A minibinder for a Zn-ribbon OB-fold protein

The surface that the binder covers is an exposed strand of the target, the loop that follows it, and the adjoining face of a sheet, where nonpolar side chains lie beside charged ones. The target is a Zn-ribbon domain-containing OB-fold protein from Chloroflexota, possibly a single domain of it. All structures and effects on binding here are computed predictions, and none is measured.

Target sequence: MVPLREGMFRMPDRLDMPAALLGDRCRNCGESFFPPRVFCAACSSGEMEAVEFASTGEIDTFTIVRQQPPNSVMVPPYAIVRVRLDDGPTVQTVMATEDIGSARIGQQVQLAARRLMEDESGNIVVSFMARPIPS

Starting binder, 77 residues: GDEDEDDNLIYELEINIKIKKDGEDVTYKMNLKLSKKSSINDFFDFIKMVGKITDILKKHDGDLEKAEKEIKKVVKQ

Structure prediction before any mutation:
């Protein structure tokens, strides 16, 4: 398994396990960022501390995609979601077809490592995706 | 023709953006025009574009008339 982009999340041992996003926090003002930054966007400090964020949060906004855009990696329908992480920033990711049926603003979700595609060498390419937390 | 033979075609896609406005969930339907010239990065760029549109809608409290000019900048490629 290989990540879609290196340094974005802690790769778990298996698919469908929680994915912890790798970002940073400004030591001067306390703002958190994903992906990591060289300088704080809030106060311009260069004092950035690496942080591993909680994988849980809630849906802030979402968008259902029902038609396939050109060269789409995912087959519709799926959702593009913004997740407000419990201890960190708001991040954007996706929800797969099997997960979007109950999607709503305020829904509790967990980021998980999911299969996105297979590359030309046969590697399983993994990304983080939101999935519902059972109630 | 079928989609596997088409280059440089413009595809129209409908997206449904859901935001909270005045304490209520509101859905905005939008049609986007995208070209077939793409790579794996075009999927990521599409995701970013939808996120930017969502931010613009939230900035204007879901008022499409106020948001339209900014949204057009983001959709233009």
């Amino acid at each position: 398994m290989v990540p879609l982009r290196e340094g974005m999340f802690r790769m778990p041992d298996r698919l469908d396990m929680p994915a912890a996003l790798l970002g940073d926090r400004c030591r001067n003002c306390g703002e958190s960022f994903f992906p990591p930054r060289v300088f704080c966007a809030a106060c311009s400090s260069g004092e950035m501390e690496a942080v591993e964020f909680a994988s849980t949060g809630e849906i802030d906004t979402f968008t259902i995609v029902r038609q396939q855009p050109p060269n789409s990696v995912m087959v519709p329908p799926y959702a593009i979601v913004r997740v407000r992480l419990d201890d960190g920033p708001t991040v954007q990711t996706v929800m797969a077809t099997e997960d979007i049926g109950s999607a709503r603003i305020g829904q509790q979700v967990q980021l998980a490592a999911r299969r996105l595609m297979e590359d030309e060498s046969g590697n399983i390419v993994v990304s983080f995706m939101a999935r519902p937390i059972p109630s | 023709g079928d989609e596997d033979e088409d280059d440089n075609l413009i595809y129209e896609l409908e997206i449904n953006i859901k935001i909270k406005k005045d304490g209520e969930d509101v859905t905005y339907k939008m049609n986007l025009k995208l070209s077939k010239k793409s790579s794996i990065n075009d999927f990521f760029d599409f995701i970013k574009m939808v996120g930017k549109i969502t931010d613009i809608l939230k900035k204007h409290d879901g008022d499409l008339e106020k948001a339209e000019k900014e949204i057009k900048k983001v959709v233009k490629q």

The binder's first strand starts out along the target's Thr61 to Pro70, while its first helix covers the target's Val65, Ile80 and Arg82. Each trial modifies the baseline, meaning the best design so far.

Does E14R improve binding? The binder's Glu14, in the first strand, only grazes the target's Arg66 and Gln67. No, predicted binding stays about the same. Arginine brushes those residues and the target's Ile64, probably too lightly for the charge reversal to matter in this pose.

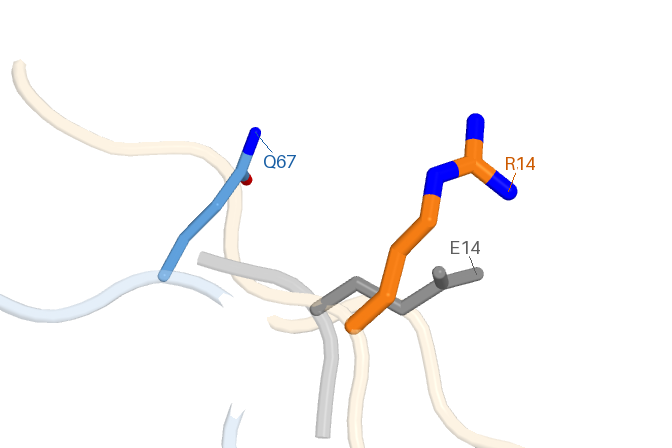
E14R near the target's Gln67, with the old side chain in gray, the new one in orange and target residues in blue. Only one of the repeated predictions is pictured each time, with dashes for its possible hydrogen bonds; a bond that most other predictions lack is treated as absent in the text.

Would skipping K18R/D25P mean missing a better binder? The binder's Lys18 packs against the target's Phe62 and pairs with its backbone, while Asp25, in the second strand, skims the target's Ile105. No, it is predicted to bind about the same. Arg18 keeps the Phe62 contacts and reaches Ile105, and Pro25 stays peripheral. The backbone pairing survives, as suits a bond that needs no particular side chain.

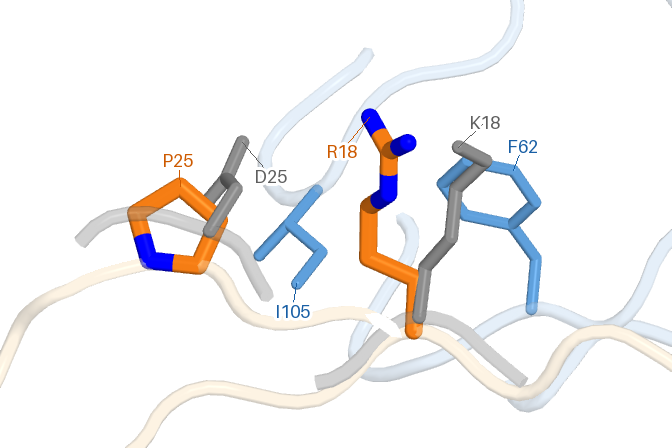
K18R/D25P with the target's Phe62 and Ile105.

Is I40P/K48E expected to enhance or reduce affinity? The binder's Ile40, in the loop before the first helix, rests on the target's Val73 and Met117, and Lys48, in that helix, grazes the target's Gln92. It is expected to enhance affinity greatly, and it becomes the baseline.

Pro40 has no steady target contact and Glu48 still only grazes Gln92, but the pose shifts. The binder's Glu12 now pairs with the backbone of the target's Arg66, Leu13 moves onto the target's Thr63, and Tyr11 trades the target's Pro70 for Gln68. A stiffer loop may favor this strand alignment, though neither change is tested alone.

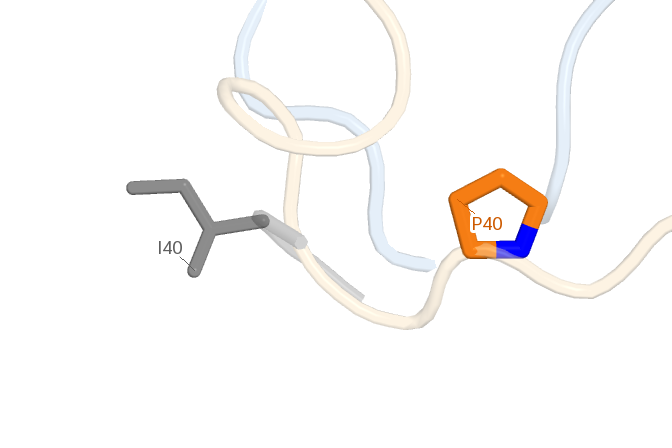
I40P with the old binder laid onto the new pose and no target residue close enough to draw.

Is the H60Y variant a stronger binder? The binder's His60, in the first helix, has no steady contact with the target. No, it is predicted to be weaker. Tyrosine makes no steady contact either, yet the binder's Tyr11 and Glu14 lose their packing on the target's Gln68 and Ile64. The local contacts do not explain this distant effect.

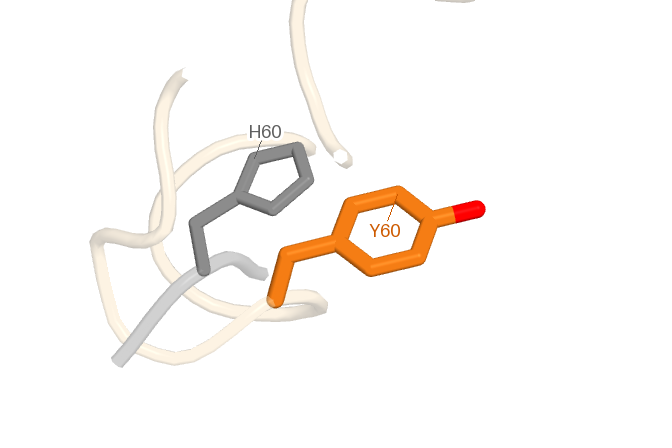
H60Y, with no target residue close enough to draw.

Might K18Q/P40G weaken binding? The binder's Lys18 now lies against the target's Ile105, and Pro40 has no steady partner. Yes, the model predicts a weaker binder. Gln18 keeps Ile105 and pairs with the target's Phe62, and Gly40 makes a backbone hydrogen bond to the target's Asn71. However, the strand slides back toward its starting position and loses the pairing with Arg66. This fits the idea that proline holds the alignment, although the change at 18 may contribute.

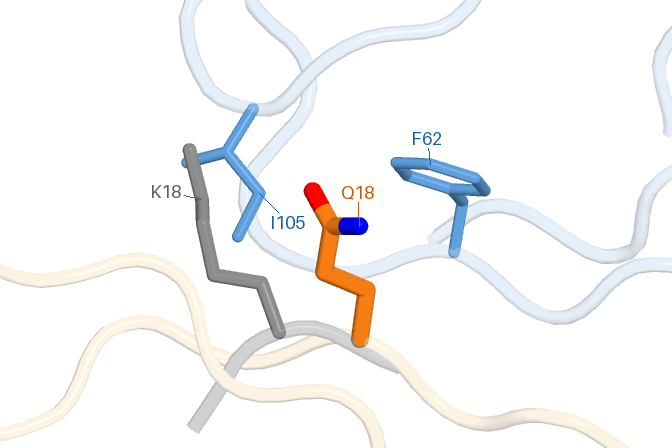
K18Q with the target's Phe62 and Ile105, the old binder laid onto the new pose.

Can Y11F/K58L out-bind the baseline? The binder's Tyr11 sits on the target's Gln68 and Pro69, and Lys58, in the first helix, forms a salt bridge with the target's Asp60 close to the like-charged Arg82. No, it falls short in the prediction. Phe11 moves to the target's Pro70 as the pose shifts and the Arg66 pairing breaks. Leu58 removes the repulsion but also the salt bridge, possibly a poor trade on this charged patch. Either change could be responsible.

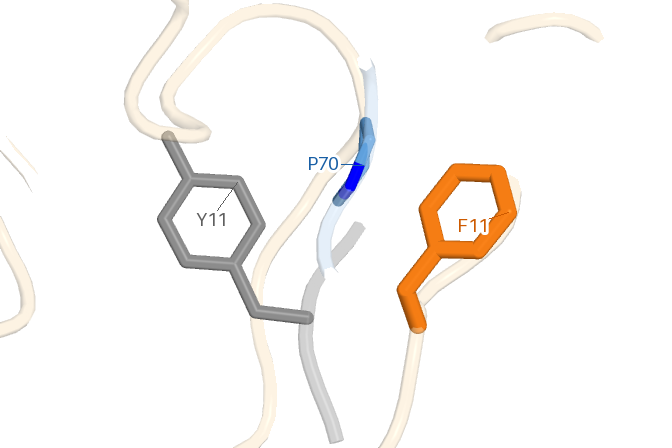
Y11F with the target's Pro70, the old binder laid onto the new pose.

Does I15L/F43G improve binding? The binder's Ile15 packs against the target's Thr63, and Phe43, in the first helix, covers the target's Val73, Met74, Val94 and Leu116. No, predicted binding is worse. Leu15 hardly reaches Thr63, Gly43 only skims the target's loop, and the strand again slips from Arg66. Uncovering a hydrophobic patch is a plausible cause, and glycine also tends to destabilize helices, but the two changes are not separated.

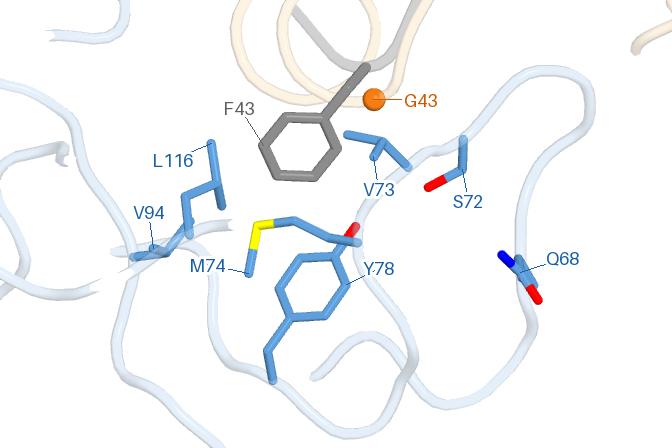
F43G among target residues including Val73, Met74, Val94 and Leu116.

Would passing over L9N/T27N forfeit a better binder? The binder's Leu9, in the first strand, has no steady target contact, while Thr27, in the second, leans on the target's Ile105. No, predicted binding declines sharply. Neither asparagine holds a contact, the pose shifts, and the binder's Glu12 and Leu13 leave the target's Arg66, Thr63 and Val65. Asparagine is a poor strand former, so the binder's sheet may suffer.

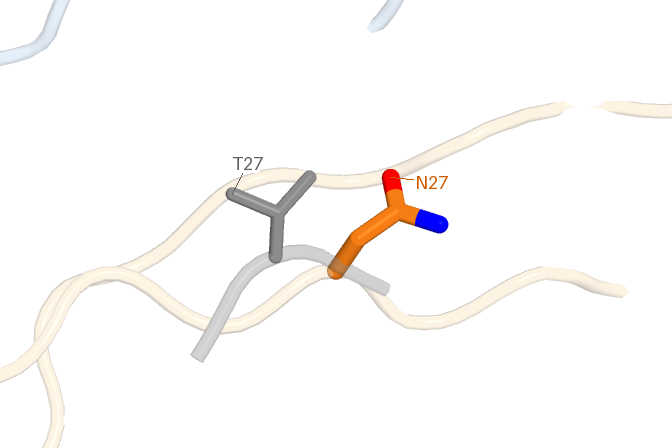
T27N with the old binder laid onto the new pose and no target residue close enough to draw.

Should F43L/F44Y raise or lower affinity? The binder's Phe43 covers the hydrophobic patch around the target's Met74, and its helix neighbor Phe44 touches the target's Leu4. It is expected to raise affinity, and both changes are carried forward.

Leu43 retains the target's Val73, Met74 and Leu116, so an aromatic ring seems unnecessary there. Tyr44 packs on the target's Leu4 and Arg5 and hydrogen-bonds to Ser127, a site that appears to suit a ring with a polar tip. The binder's Leu9 also gains the target's Pro69. The benefit belongs to the pair.

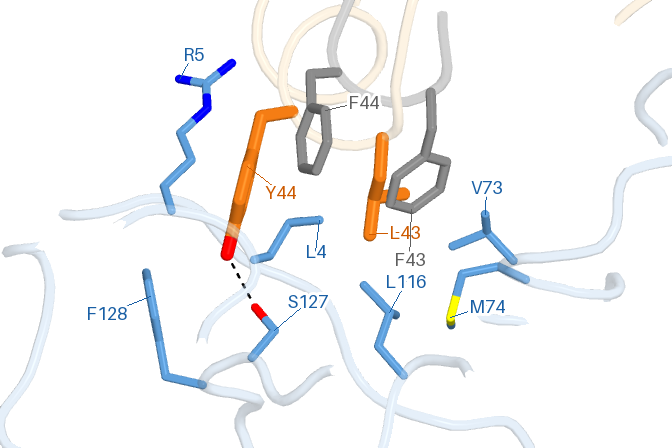
F43L/F44Y with target residues including Leu4, Arg5, Met74, Leu116 and Ser127.

Does Y11M make a stronger binder? The binder's Tyr11 still lies on the target's Gln68 and Pro69. No, it is predicted to bind about as well, and tyrosine stays. Methionine keeps only Pro69, while the binder's Ile10 and Glu12 gain packing on the target's Gln67 and Arg66, which may compensate.

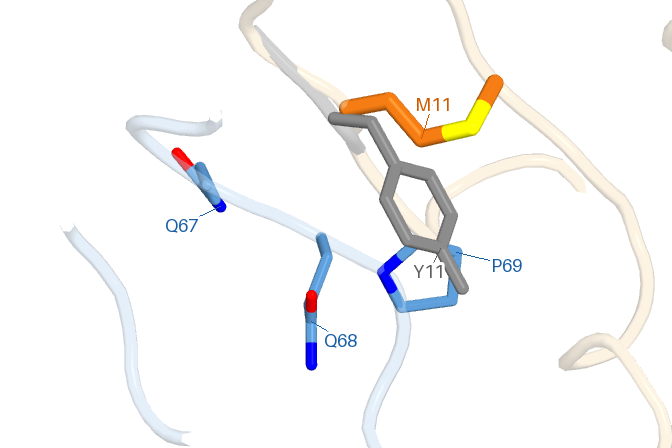
Y11M beside the target's Gln67, Gln68 and Pro69.

Could I17L weaken binding? The binder's Ile17, in the first strand, makes only glancing contact with the target's Thr61 and Ile105. No, the prediction is equivalent, so the baseline stands. Leucine touches the same residues just as lightly, as is reasonable for a swap between nonpolar side chains of equal size.

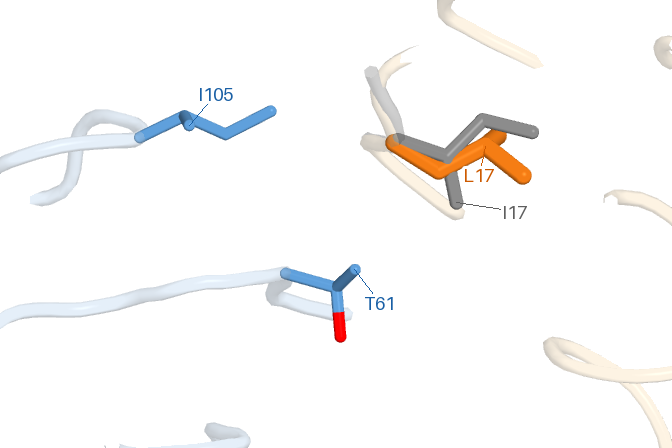
I17L with the target's Thr61 and Ile105.

Can I17L/S39L outdo the baseline? The binder's Ile17 grazes the target's Thr61 and Ile105, and Ser39, in the loop before the first helix, has no steady partner. No, its predicted binding is weaker. Leu17 touches as lightly as before, and Leu39 gains the target's Pro69. Since I17L alone is neutral, S39L is the likelier cause. A small polar residue may suit the loop's shape better, whatever packing leucine adds.

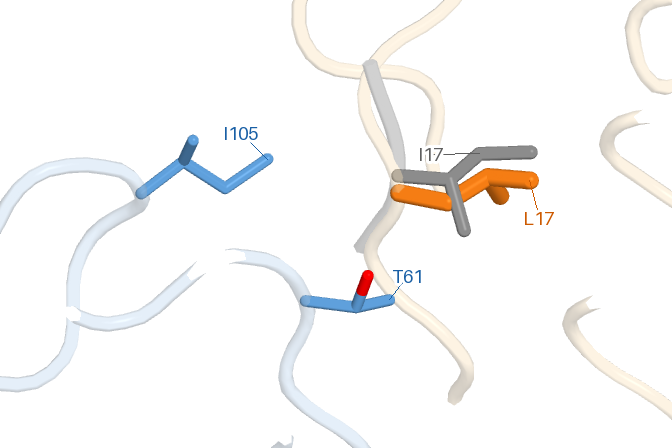
I17L near the target's Thr61 and Ile105.

Does D2G/I10P help binding? The binder's Asp2, near its N-terminus, has no steady target contact, and Ile10, in the first strand, brushes the target's Gln67, Gln68 and Pro69. No, it is predicted to bind worse. Gly2 remains unengaged and Pro10 brushes only Gln67. Proline lacks an amide hydrogen and restricts the backbone, so it may distort this end of the strand, though D2G is not ruled out.

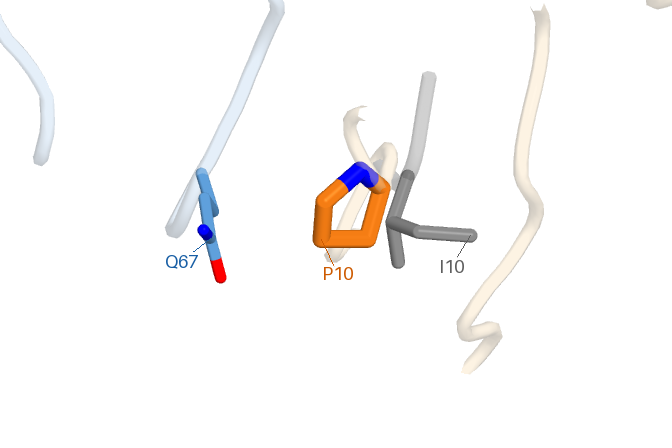
I10P beside the target's Gln67.

Would leaving out I17L/N41K cost a better binder? The binder's Ile17 lies loosely by the target's Thr61 and Ile105, and the loop residue Asn41 has no steady partner. No, predicted binding falls steeply. Leu17 packs on Thr61 and Lys41 skims the target's Asn71, but the binder's Glu12 loses its backbone bonds to the target's Arg66 and Gln67. With I17L neutral alone, suspicion falls on N41K, which may unsettle the loop leading into the helix.

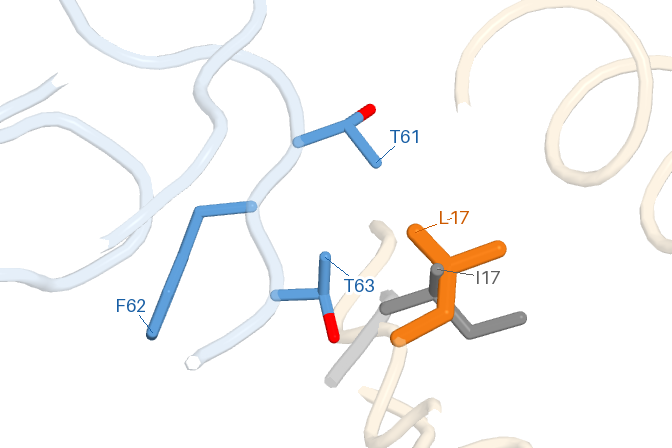
I17L with the target's Thr61, Phe62 and Thr63, the old binder laid onto the new pose.

Is I10P/Y11M likely to enhance or reduce affinity? The binder's Ile10 grazes the target's Gln67 to Pro69, and Tyr11 packs on Gln68 and Pro69. A large reduction is expected. Met11 extends to the target's Pro70, but Pro10 loses contact and the binder's Glu12 again comes unpaired. Y11M alone is neutral and both variants containing I10P fare badly, which points to the proline.

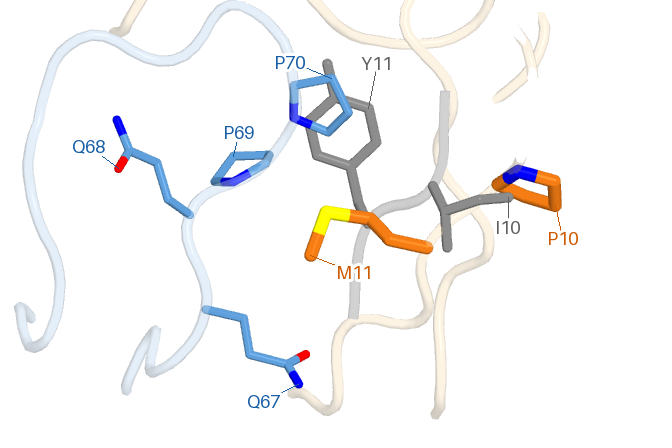
I10P/Y11M with the target's Gln67 to Pro70, the old binder laid onto the new pose.

Is the I15P variant a stronger binder? The binder's Ile15, midway along the first strand, rests on the target's Thr63. Yes, it is predicted to be stronger, and it becomes the baseline. Proline keeps that contact, while the binder's Thr27 and Lys58 gain packing on the target's Ile105 and Thr61. Its neighbors Glu14 and Asn16 supply the backbone bonds to the target, so proline may stiffen this stretch without interrupting the pairing.

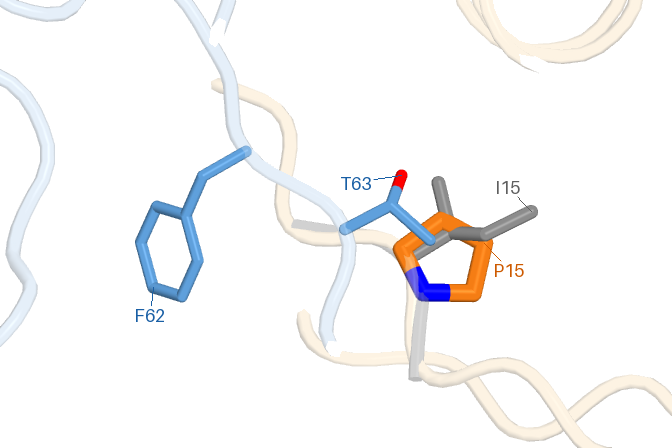
I15P with the target's Phe62 and Thr63.

The best design overall carries I15P/I40P/F43L/F44Y/K48E. It is predicted to bind far better than the start, and its interface is modelled with confidence.

Final sequence: GDEDEDDNLIYELEPNIKIKKDGEDVTYKMNLKLSKKSSPNDLYDFIEMVGKITDILKKHDGDLEKAEKEIKKVVKQ

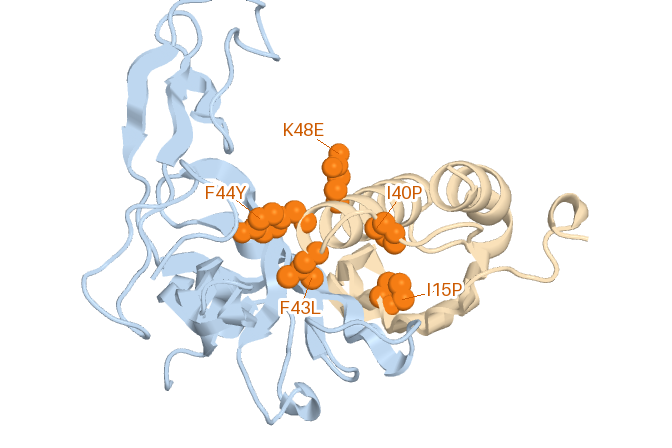
The final complex, with the target in pale blue, the binder in pale orange and side chains that differ from the start as orange spheres.

The predictions favor a binder strand paired with the target's exposed strand: Glu12 with Arg66 and Gln67, Glu14 with Ile64, and Asn16 with Phe62. Along it, they favor nonpolar residues at binder positions 13 and 15 over the target's Thr63, and tyrosine or methionine at 11 against Pro69. Proline appears in the gains at 15 and 40, where rigidity may support the alignment.

On the helix, they favor hydrophobic side chains at binder positions 43, 46, 47 and 50, covering the target's Met74, Leu116, Val65, Ile80 and Val94, with tyrosine at 44 reaching Ser127. In the final model, the binder's Asp42, Glu14, Asp55 and Lys58 form salt bridges with the target's Arg5, Arg66, Arg82 and Asp60, respectively, though no trial isolates their value.

The predictions argue against proline at binder position 10, leucine at 39, lysine at 41 and tyrosine at 60. Less certainly, because the changes come in pairs, they disfavor glycine at 40 or 43, asparagine at 9 or 27, and Y11F/K58L. Above all, they discourage changes that pull the binder's strand away from the target's Arg66, even when new contacts appear elsewhere.